# Side-chain changes in a nanobody against the toxin RelE

Our target is the addiction module toxin RelE, from an Acidobacteriota bacterium.

Target sequence: MLEVMKYKQTIQDAASECGCRFQSVSEAQTGNGWKRYRVEYQKDSGRRERIFIYLFDKSTDASVKDDVVRGIRYQEELSQQIAAAVAESA

Starting nanobody, numbered sequentially rather than by an antibody scheme: QVQLVETGGGLVQAGGSLRLSCATSGFNLGNDQPGWYRQAPGKERELVASIFSFVYTEYADSVKGRFTISRDNAKNTISLEMNSLKPDDTAVYYCNIRSADDGGEDNWGQGTQVTVSS

Structure prediction before any mutation:
């Protein structure tokens, strides 16, 4: 079981706050004093997307929630900007 | 195609300030890991500052409290504000982005010279 799974409920709740459903988490990279995890989520439309969050020795439920919420908000804003740019060039 | 271009280097007196900027394209600044590194003559390239997602920023001990890394999502830029500069801060400064999806591949700019006179 991945170390991040002790935060599973926190990640699920954070995704729900953003209007998304948590799908999966996998280990992406390990560094000195940190691990980076790929978190997949899904929109109501069925569209799937991913963000990356970090665990450190000092991580807490609060810091993990903040990472997930801000990560999803950023990714969704970026997706909207790309969609708008594509529509304008069509 | 990815690009990283640093600007803002120059000559400054000790105690002065500089702001470095890195224009980026082809990256996802929320997922990828931006950072600044530096290399002084005859020394190894060293980490100056790096952003770990949205919750943590790491600084080299020698620059803590004096330097601030930031990113501007709307402008696709990474910045390094450098205050209270010392002659020991003299180096070529490199913008770096470590790609999230490519197993942590590092992408480097060409570097910008910062020279701090005593």
């Amino acid at each position: 079981m991945l170390e991040v799974m002790k935060y599973k409920q926190t990640i699920q709740d954070a995704a729900s706050e953003c209007g998304c459903r948590f799908q999966s988490v996998s280990e992406a990279q390990t560094g000195n004093g940190w691990k980076r995890y790929r978190v997949e989520y899904q929109k109501d439309s069925g569209r799937r997307e991913r963000i990356f969050i970090y665990l450190f020795d000092k991580s807490t439920d609060a810091s993990v929630k903040d990472d997930v919420v801000r990560g999803i908000r950023y990714q969704e804003e970026l997706s909207q900007q790309i969609a708008a740019a594509v529509a304008e060039s069509a | 195609q990815v690009q990283l271009v640093e600007t803002g280097g120059g000559l400054v007196q000790a105690g002065g300030s500089l702001r470095l900027s890195c224009a980026t394209s082809g990256f996802n600044l929320g997922n990828d890991q931006p950072g600044w590194y530096r290399q002084a003559p005859g020394k190894e390239r060293e980490l100056v500052a790096s952003i770990f997602s949205f919750v943590y920023t790491e600084y080299a001990d020698s620059v803590k409290g004096r330097f601030t890394i930031s990113r501007d999502n709307a402008k696709n830029t990474i910045s390094l504000e450098m205050n209270s500069l010392k002659p020991d801060d003299t180096a070529v400064y490199y913008c770096n982005i470590r790609s999230a999806d490519d197993g942590g591949e590092d992408n480097w700019g060409q570097g910008t010279q910062v020279t701090v006179s005593s």

None of these binders has been made or tested, so all structures and binding effects are predictions.

## L29Q/F54I

We begin with L29Q in the binder's CDR1 and F54I in its CDR2. This design comes out far behind the starting nanobody, our reference, in the prediction. In the reference, the backbone of L29 hydrogen-bonds to target Y74, while F54 lies against R70, G71 and Y74 on a target helix. With both changes, the binder has no reliable placement. Each removes a hydrophobic shape that may matter, but we cannot divide the blame from this pair.

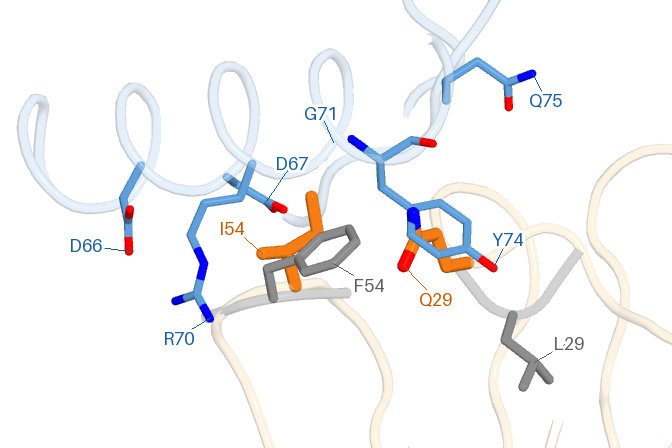
L29Q/F54I, laid onto the reference pose near target R70, G71, Y74 and Q75, with old side chains gray, new ones orange and target residues blue. Only one of the repeated predictions is pictured each time, with dashes for its possible hydrogen bonds; the discussion ignores those that don't recur across predictions.

## R98L

Now take R98L, in the binder's CDR3. Computed binding goes down sharply. The arginine only grazes target Q29, W34 and R36, yet with leucine there is no convincing model of the complex. Such light contacts do not explain so large a loss, and we keep the starting sequence.

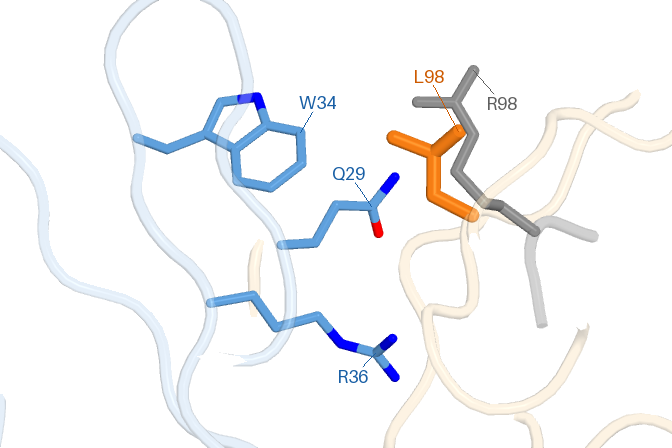
R98L beside target Q29, W34 and R36.

## F54Q

Changing the binder's CDR2 with F54Q is predicted to be strongly deleterious. Besides resting on the target helix, F54 hydrogen-bonds through its backbone to target R70. Target G71 has no side chain, which probably leaves a shallow patch that a flat ring covers well. A flexible, polar glutamine would be a poor substitute, and this design finds no dependable pose.

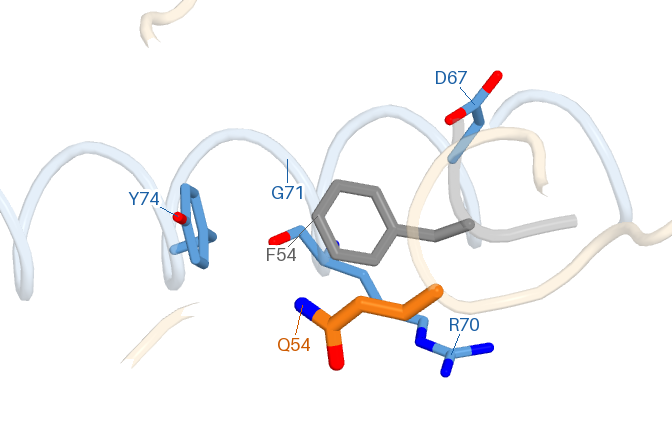
F54Q, placed on the reference pose, with target D67, R70, G71 and Y74.

## Y56R/D101E

Here we pair Y56R in CDR2 with D101E in CDR3, and the design comes out ahead in the prediction. Binder Y56 lies against target F56 and K58, and arginine keeps only the F56 contact. Binder D101 forms a salt bridge with target R50 and touches target F52. Glutamate preserves both interactions and also pairs with target R38.

Its extra methylene plausibly gives the negative charge better reach into this basic patch, although neither change is tested alone. Both go into our new reference.

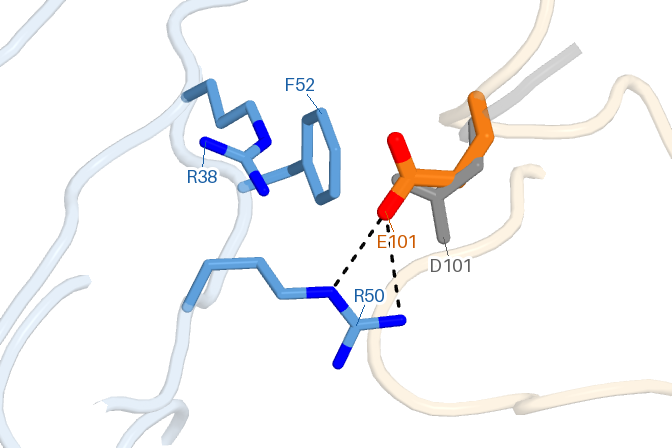
D101E among target R38, R50 and F52.

## Q33L/V55T

With Q33L in CDR1 and V55T in CDR2, the design ranks far lower than the new reference. Before the changes, binder Q33 just brushes target W34, R36 and Y54, and binder V55 sits against D66 and D67 on the target helix. Afterward, the binder's position is too uncertain for us to read contacts. One site loses polarity and the other gains it, and this design cannot tell us which matters.

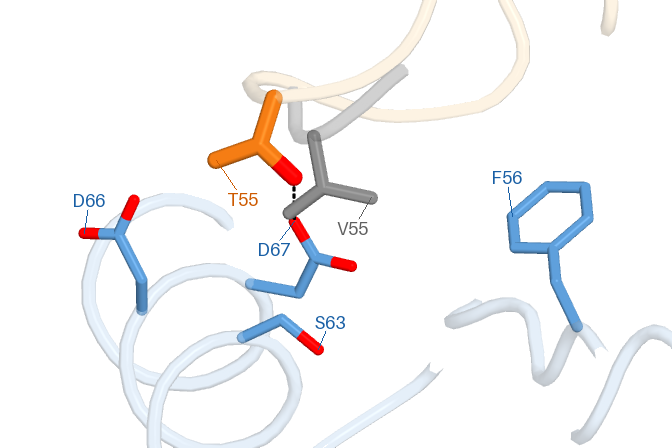
The V55T change of this pair, near target F56, S63, D66 and D67.

## V55T

On its own, V55T is predicted to diminish binding. Threonine retains valine's contacts with target D66 and D67 and adds hydrogen bonds to D67, while binder Q33 gains a hydrogen bond to target Y54. But the backbone of binder F54 switches its bond from target R70 to D67, and binder S53 no longer rests on target Y54.

That rearrangement of CDR2 may cost more than the new bonds return, and valine stays. The loss is smaller than with Q33L/V55T, suggesting that Q33L adds harm in that pair.

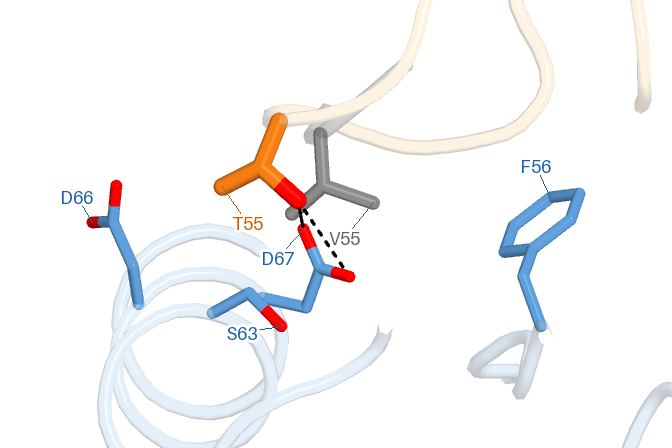
V55T alone, with target F56, S63, D66 and D67.

## F54I

What about F54I by itself? It falls far behind the reference in the prediction. The binder loses the ring that spans target R70, G71 and Y74, and no trustworthy complex emerges. Isoleucine is hydrophobic too, but branched and shorter, so the helix appears to need the ring's shape. This change could account for the L29Q/F54I result, leaving the effect of L29Q unknown.

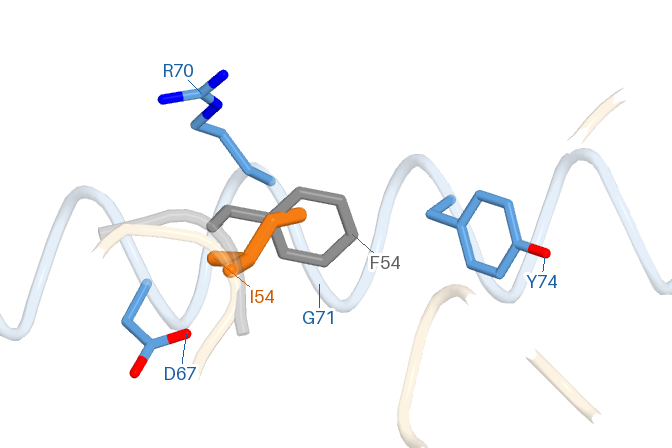
F54I, overlaid on the reference pose, facing target D67, R70, G71 and Y74.

## A100S

A100S adds a hydroxyl to the binder's CDR3, and computed binding goes down steeply. Alanine's methyl group touches the ring of target F52, whereas the serine design cannot be placed with confidence. Perhaps this snug, nonpolar contact offers a hydroxyl nothing to replace the water it must shed.

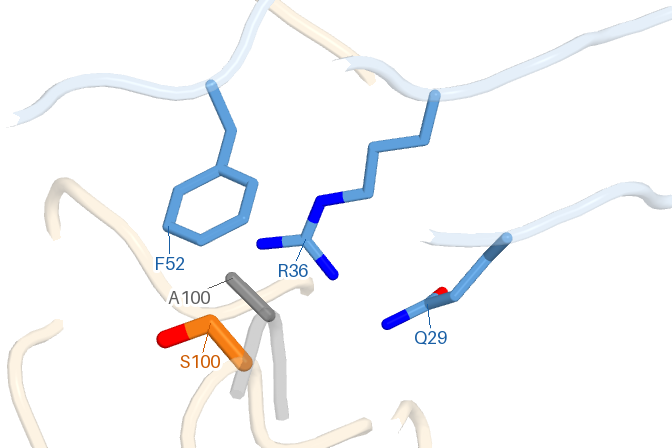
A100S next to target Q29, R36 and F52.

## R98N

Also in CDR3, R98N is predicted to boost binding. Where arginine only skims the target, asparagine hydrogen-bonds to target R36. Its binder neighbors adjust around that same residue: Q33 gains a hydrogen bond to it, A100 settles against it, and S99 gives up its backbone bond.

Removing a positive charge near R36 may help, but leucine removes it too and ranks far lower. The likelier advantage is a short polar side chain that can accept a hydrogen bond. We carry R98N forward.

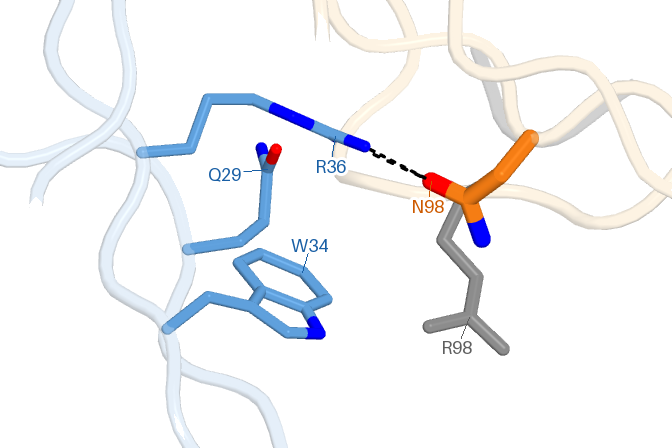
R98N with target Q29, W34 and R36.

## A100W

On this updated reference, A100W is predicted to be highly deleterious. Binder A100 now nestles against target R36 and F52, with its backbone hydrogen-bonded to target Q29. Tryptophan can stack with both arginine and phenylalanine in principle, but here it yields no credible pose. There is probably too little room for an indole.

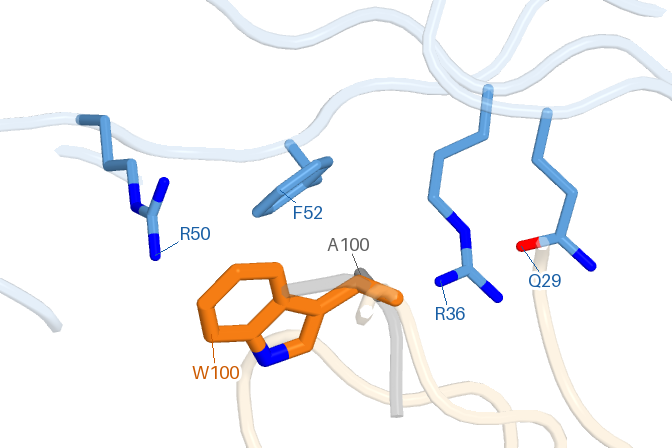
A100W amid target Q29, R36, R50 and F52.

## R56N/G104D

Combining R56N in CDR2 with G104D in CDR3 gives a design that ranks much lower. In the reference, binder R56 leans on target F56, and binder G104 lies at the fringe of target Q29 and R36. The changed binder has no well-defined place on the target. Asparagine may be too short to cover the ring, or the loop may need glycine's flexibility. The pair leaves both possibilities open.

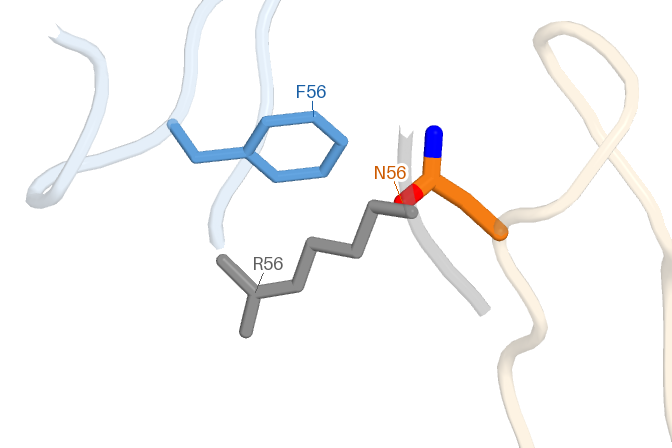
R56N beside target F56.

## Q33W/R56I

Next come Q33W in CDR1 and R56I in CDR2, which together are predicted to diminish binding greatly. They replace the glutamine that hydrogen-bonds to target R36 and the arginine that lies along target F56, and the resulting pose is unreliable. Tryptophan might crowd the target's strands, and isoleucine might lack the reach of arginine or tyrosine, but neither effect is isolated.

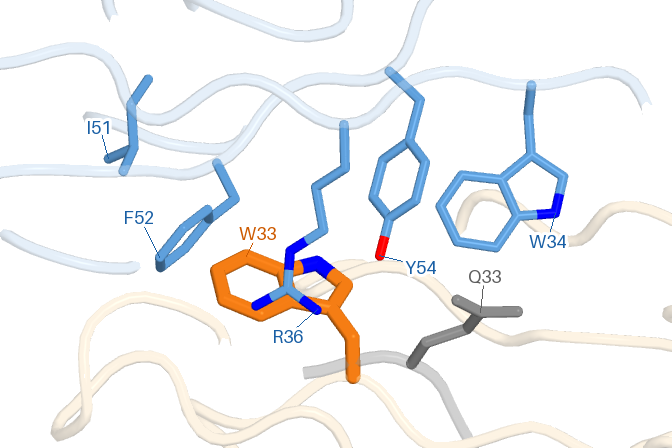
Q33W near target W34, R36, I51, F52 and Y54.

## V55T in the R98N background

We return to V55T, now with N98 in the binder, and the change is predicted to be neutral. Threonine touches target D66 and D67 just as valine does. The backbone of binder F54 again trades target R70 for D67, but this time binder S53 keeps its packing, which may explain the milder result. So a change's effect can depend on the surrounding sequence. The reference keeps valine.

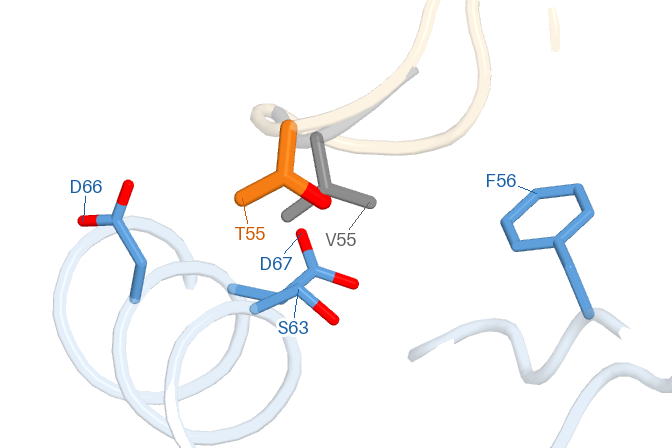
V55T in the R98N background, with target F56, S63, D66 and D67.

## F54L/E101Q

When F54L in CDR2 accompanies E101Q in CDR3, computed binding goes down by a wide margin. Leucine takes away the aromatic face against target R70, G71 and Y74. Glutamine keeps glutamate's length but lacks the charge for salt bridges to target R38 and R50. Either loss could be why this design has no clear binding mode.

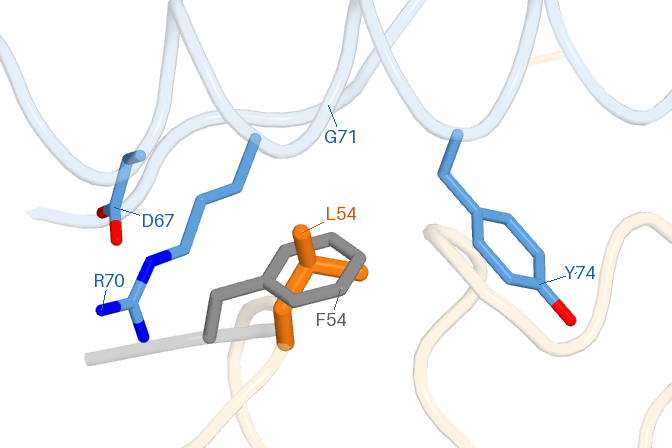
F54L alongside target D67, R70, G71 and Y74.

## E101W

The single CDR3 change E101W comes out far behind in the prediction. Glutamate suits this site, with its methylenes against target F52 and its carboxylate paired with target R38 and R50. Tryptophan offers a large, uncharged surface, and the modelled complex becomes uncertain. Lost charge is a reasonable explanation, though added bulk may contribute.

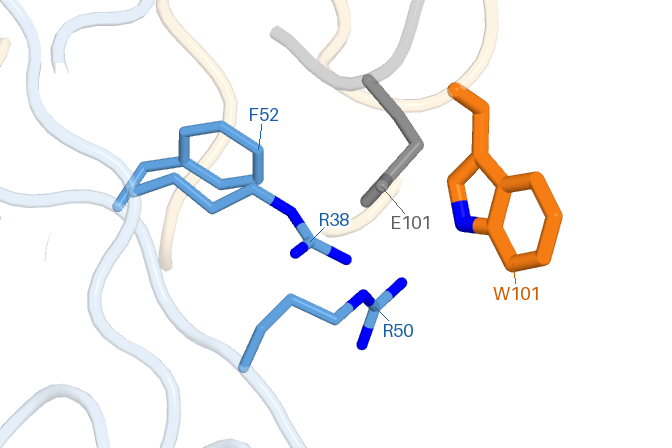
E101W, superimposed on the reference pose, with target R38, R50 and F52.

## G104P

Further along the binder's CDR3, G104P ranks far lower than the reference. Glycine makes only glancing contact with target Q29 and R36, so the contacts say little about why the proline design lacks a settled pose. Glycine permits backbone angles that proline forbids and aspartate favors less. A need for that freedom would fit both changes at this position.

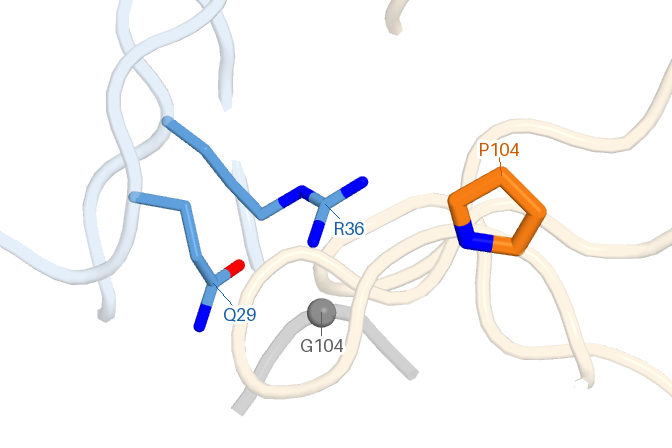
G104P, set onto the reference pose, near target Q29 and R36.

## Q33I

Back in CDR1, Q33I is predicted to be beneficial. Glutamine's hydrogen bond to target R36 gives way to isoleucine packing against target W34 and Y54. Binder N31 also gains a backbone hydrogen bond to target Y54, while binder A100 loses its own to target Q29.

A compact hydrophobic side chain seems to suit these aromatic rings. Shape probably matters too, since the leucine and tryptophan designs rank far lower, although each carries another change. Q33I joins the reference.

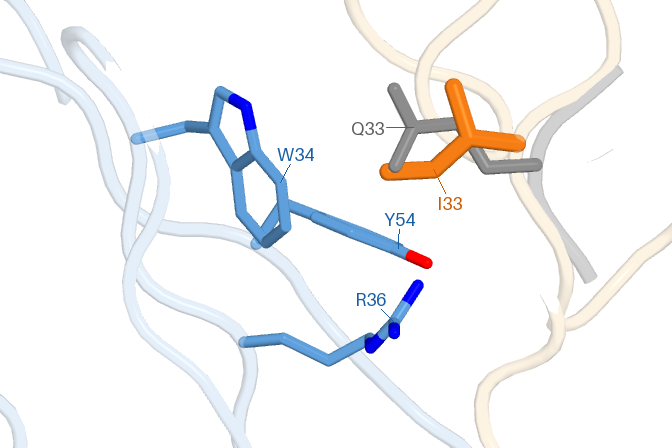
Q33I with target W34, R36 and Y54.

## A100Y

With A100Y in CDR3, computed binding goes down heavily. Tyrosine puts a large ring where a methyl group meets target R36 and F52, and we get no reliable picture of the complex. Taken with serine and tryptophan, this suggests a site that tolerates neither added bulk nor added polarity. Alanine stays.

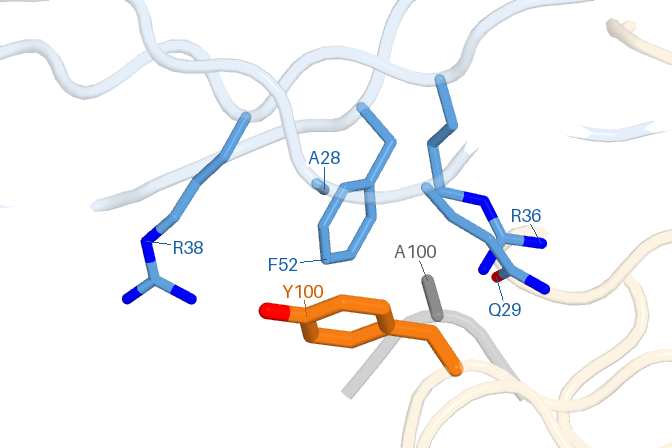
A100Y among target A28, Q29, R36, R38 and F52.

## Y56R/D101E/R98N/Q33I: what this target wants

The best design overall carries Y56R/D101E/R98N/Q33I and comes out far ahead of the starting nanobody in the prediction.

Its sequence is: QVQLVETGGGLVQAGGSLRLSCATSGFNLGNDIPGWYRQAPGKERELVASIFSFVRTEYADSVKGRFTISRDNAKNTISLEMNSLKPDDTAVYYCNINSAEDGGEDNWGQGTQVTVSS

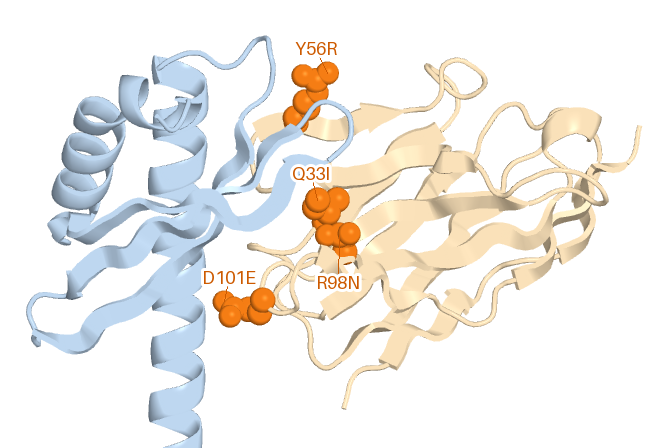
The whole final complex, with the target pale blue, the binder pale orange and the side chains that differ from the start as orange spheres.

So what do the predictions favor? Along the target helix, they favor a flat aromatic ring at binder position 54, covering target R70, G71 and Y74. Next to it, binder S53 hydrogen-bonds to target D67, and binder V55 rests on target D66 and D67, where threonine brings no gain. Binder N28 and framework N73 meet target Q75 and Y74, respectively, though we have no variants to judge their importance.

Over the target's aromatic residues W34, Y54 and F56, the predictions favor close packing, supplied by a compact I33, an aromatic F52 and a long R56 on the binder. Binder N31 adds a hydrogen bond to the backbone of target F52.

Toward the target's arginines, they favor a CDR3 with a short hydrogen-bond acceptor at 98 for target R36, a small nonpolar alanine at 100, and a negative charge at 101. Glutamate there pairs with target R50 in the final model and also reaches target R38 in earlier ones.

The predictions argue against removing the binder's ring at 54, putting leucine at 98, enlarging alanine 100, or giving up the acid at 101 or the glycine at 104. They also advise care with residues that scarcely contact the target, because changing one can still lower computed binding sharply.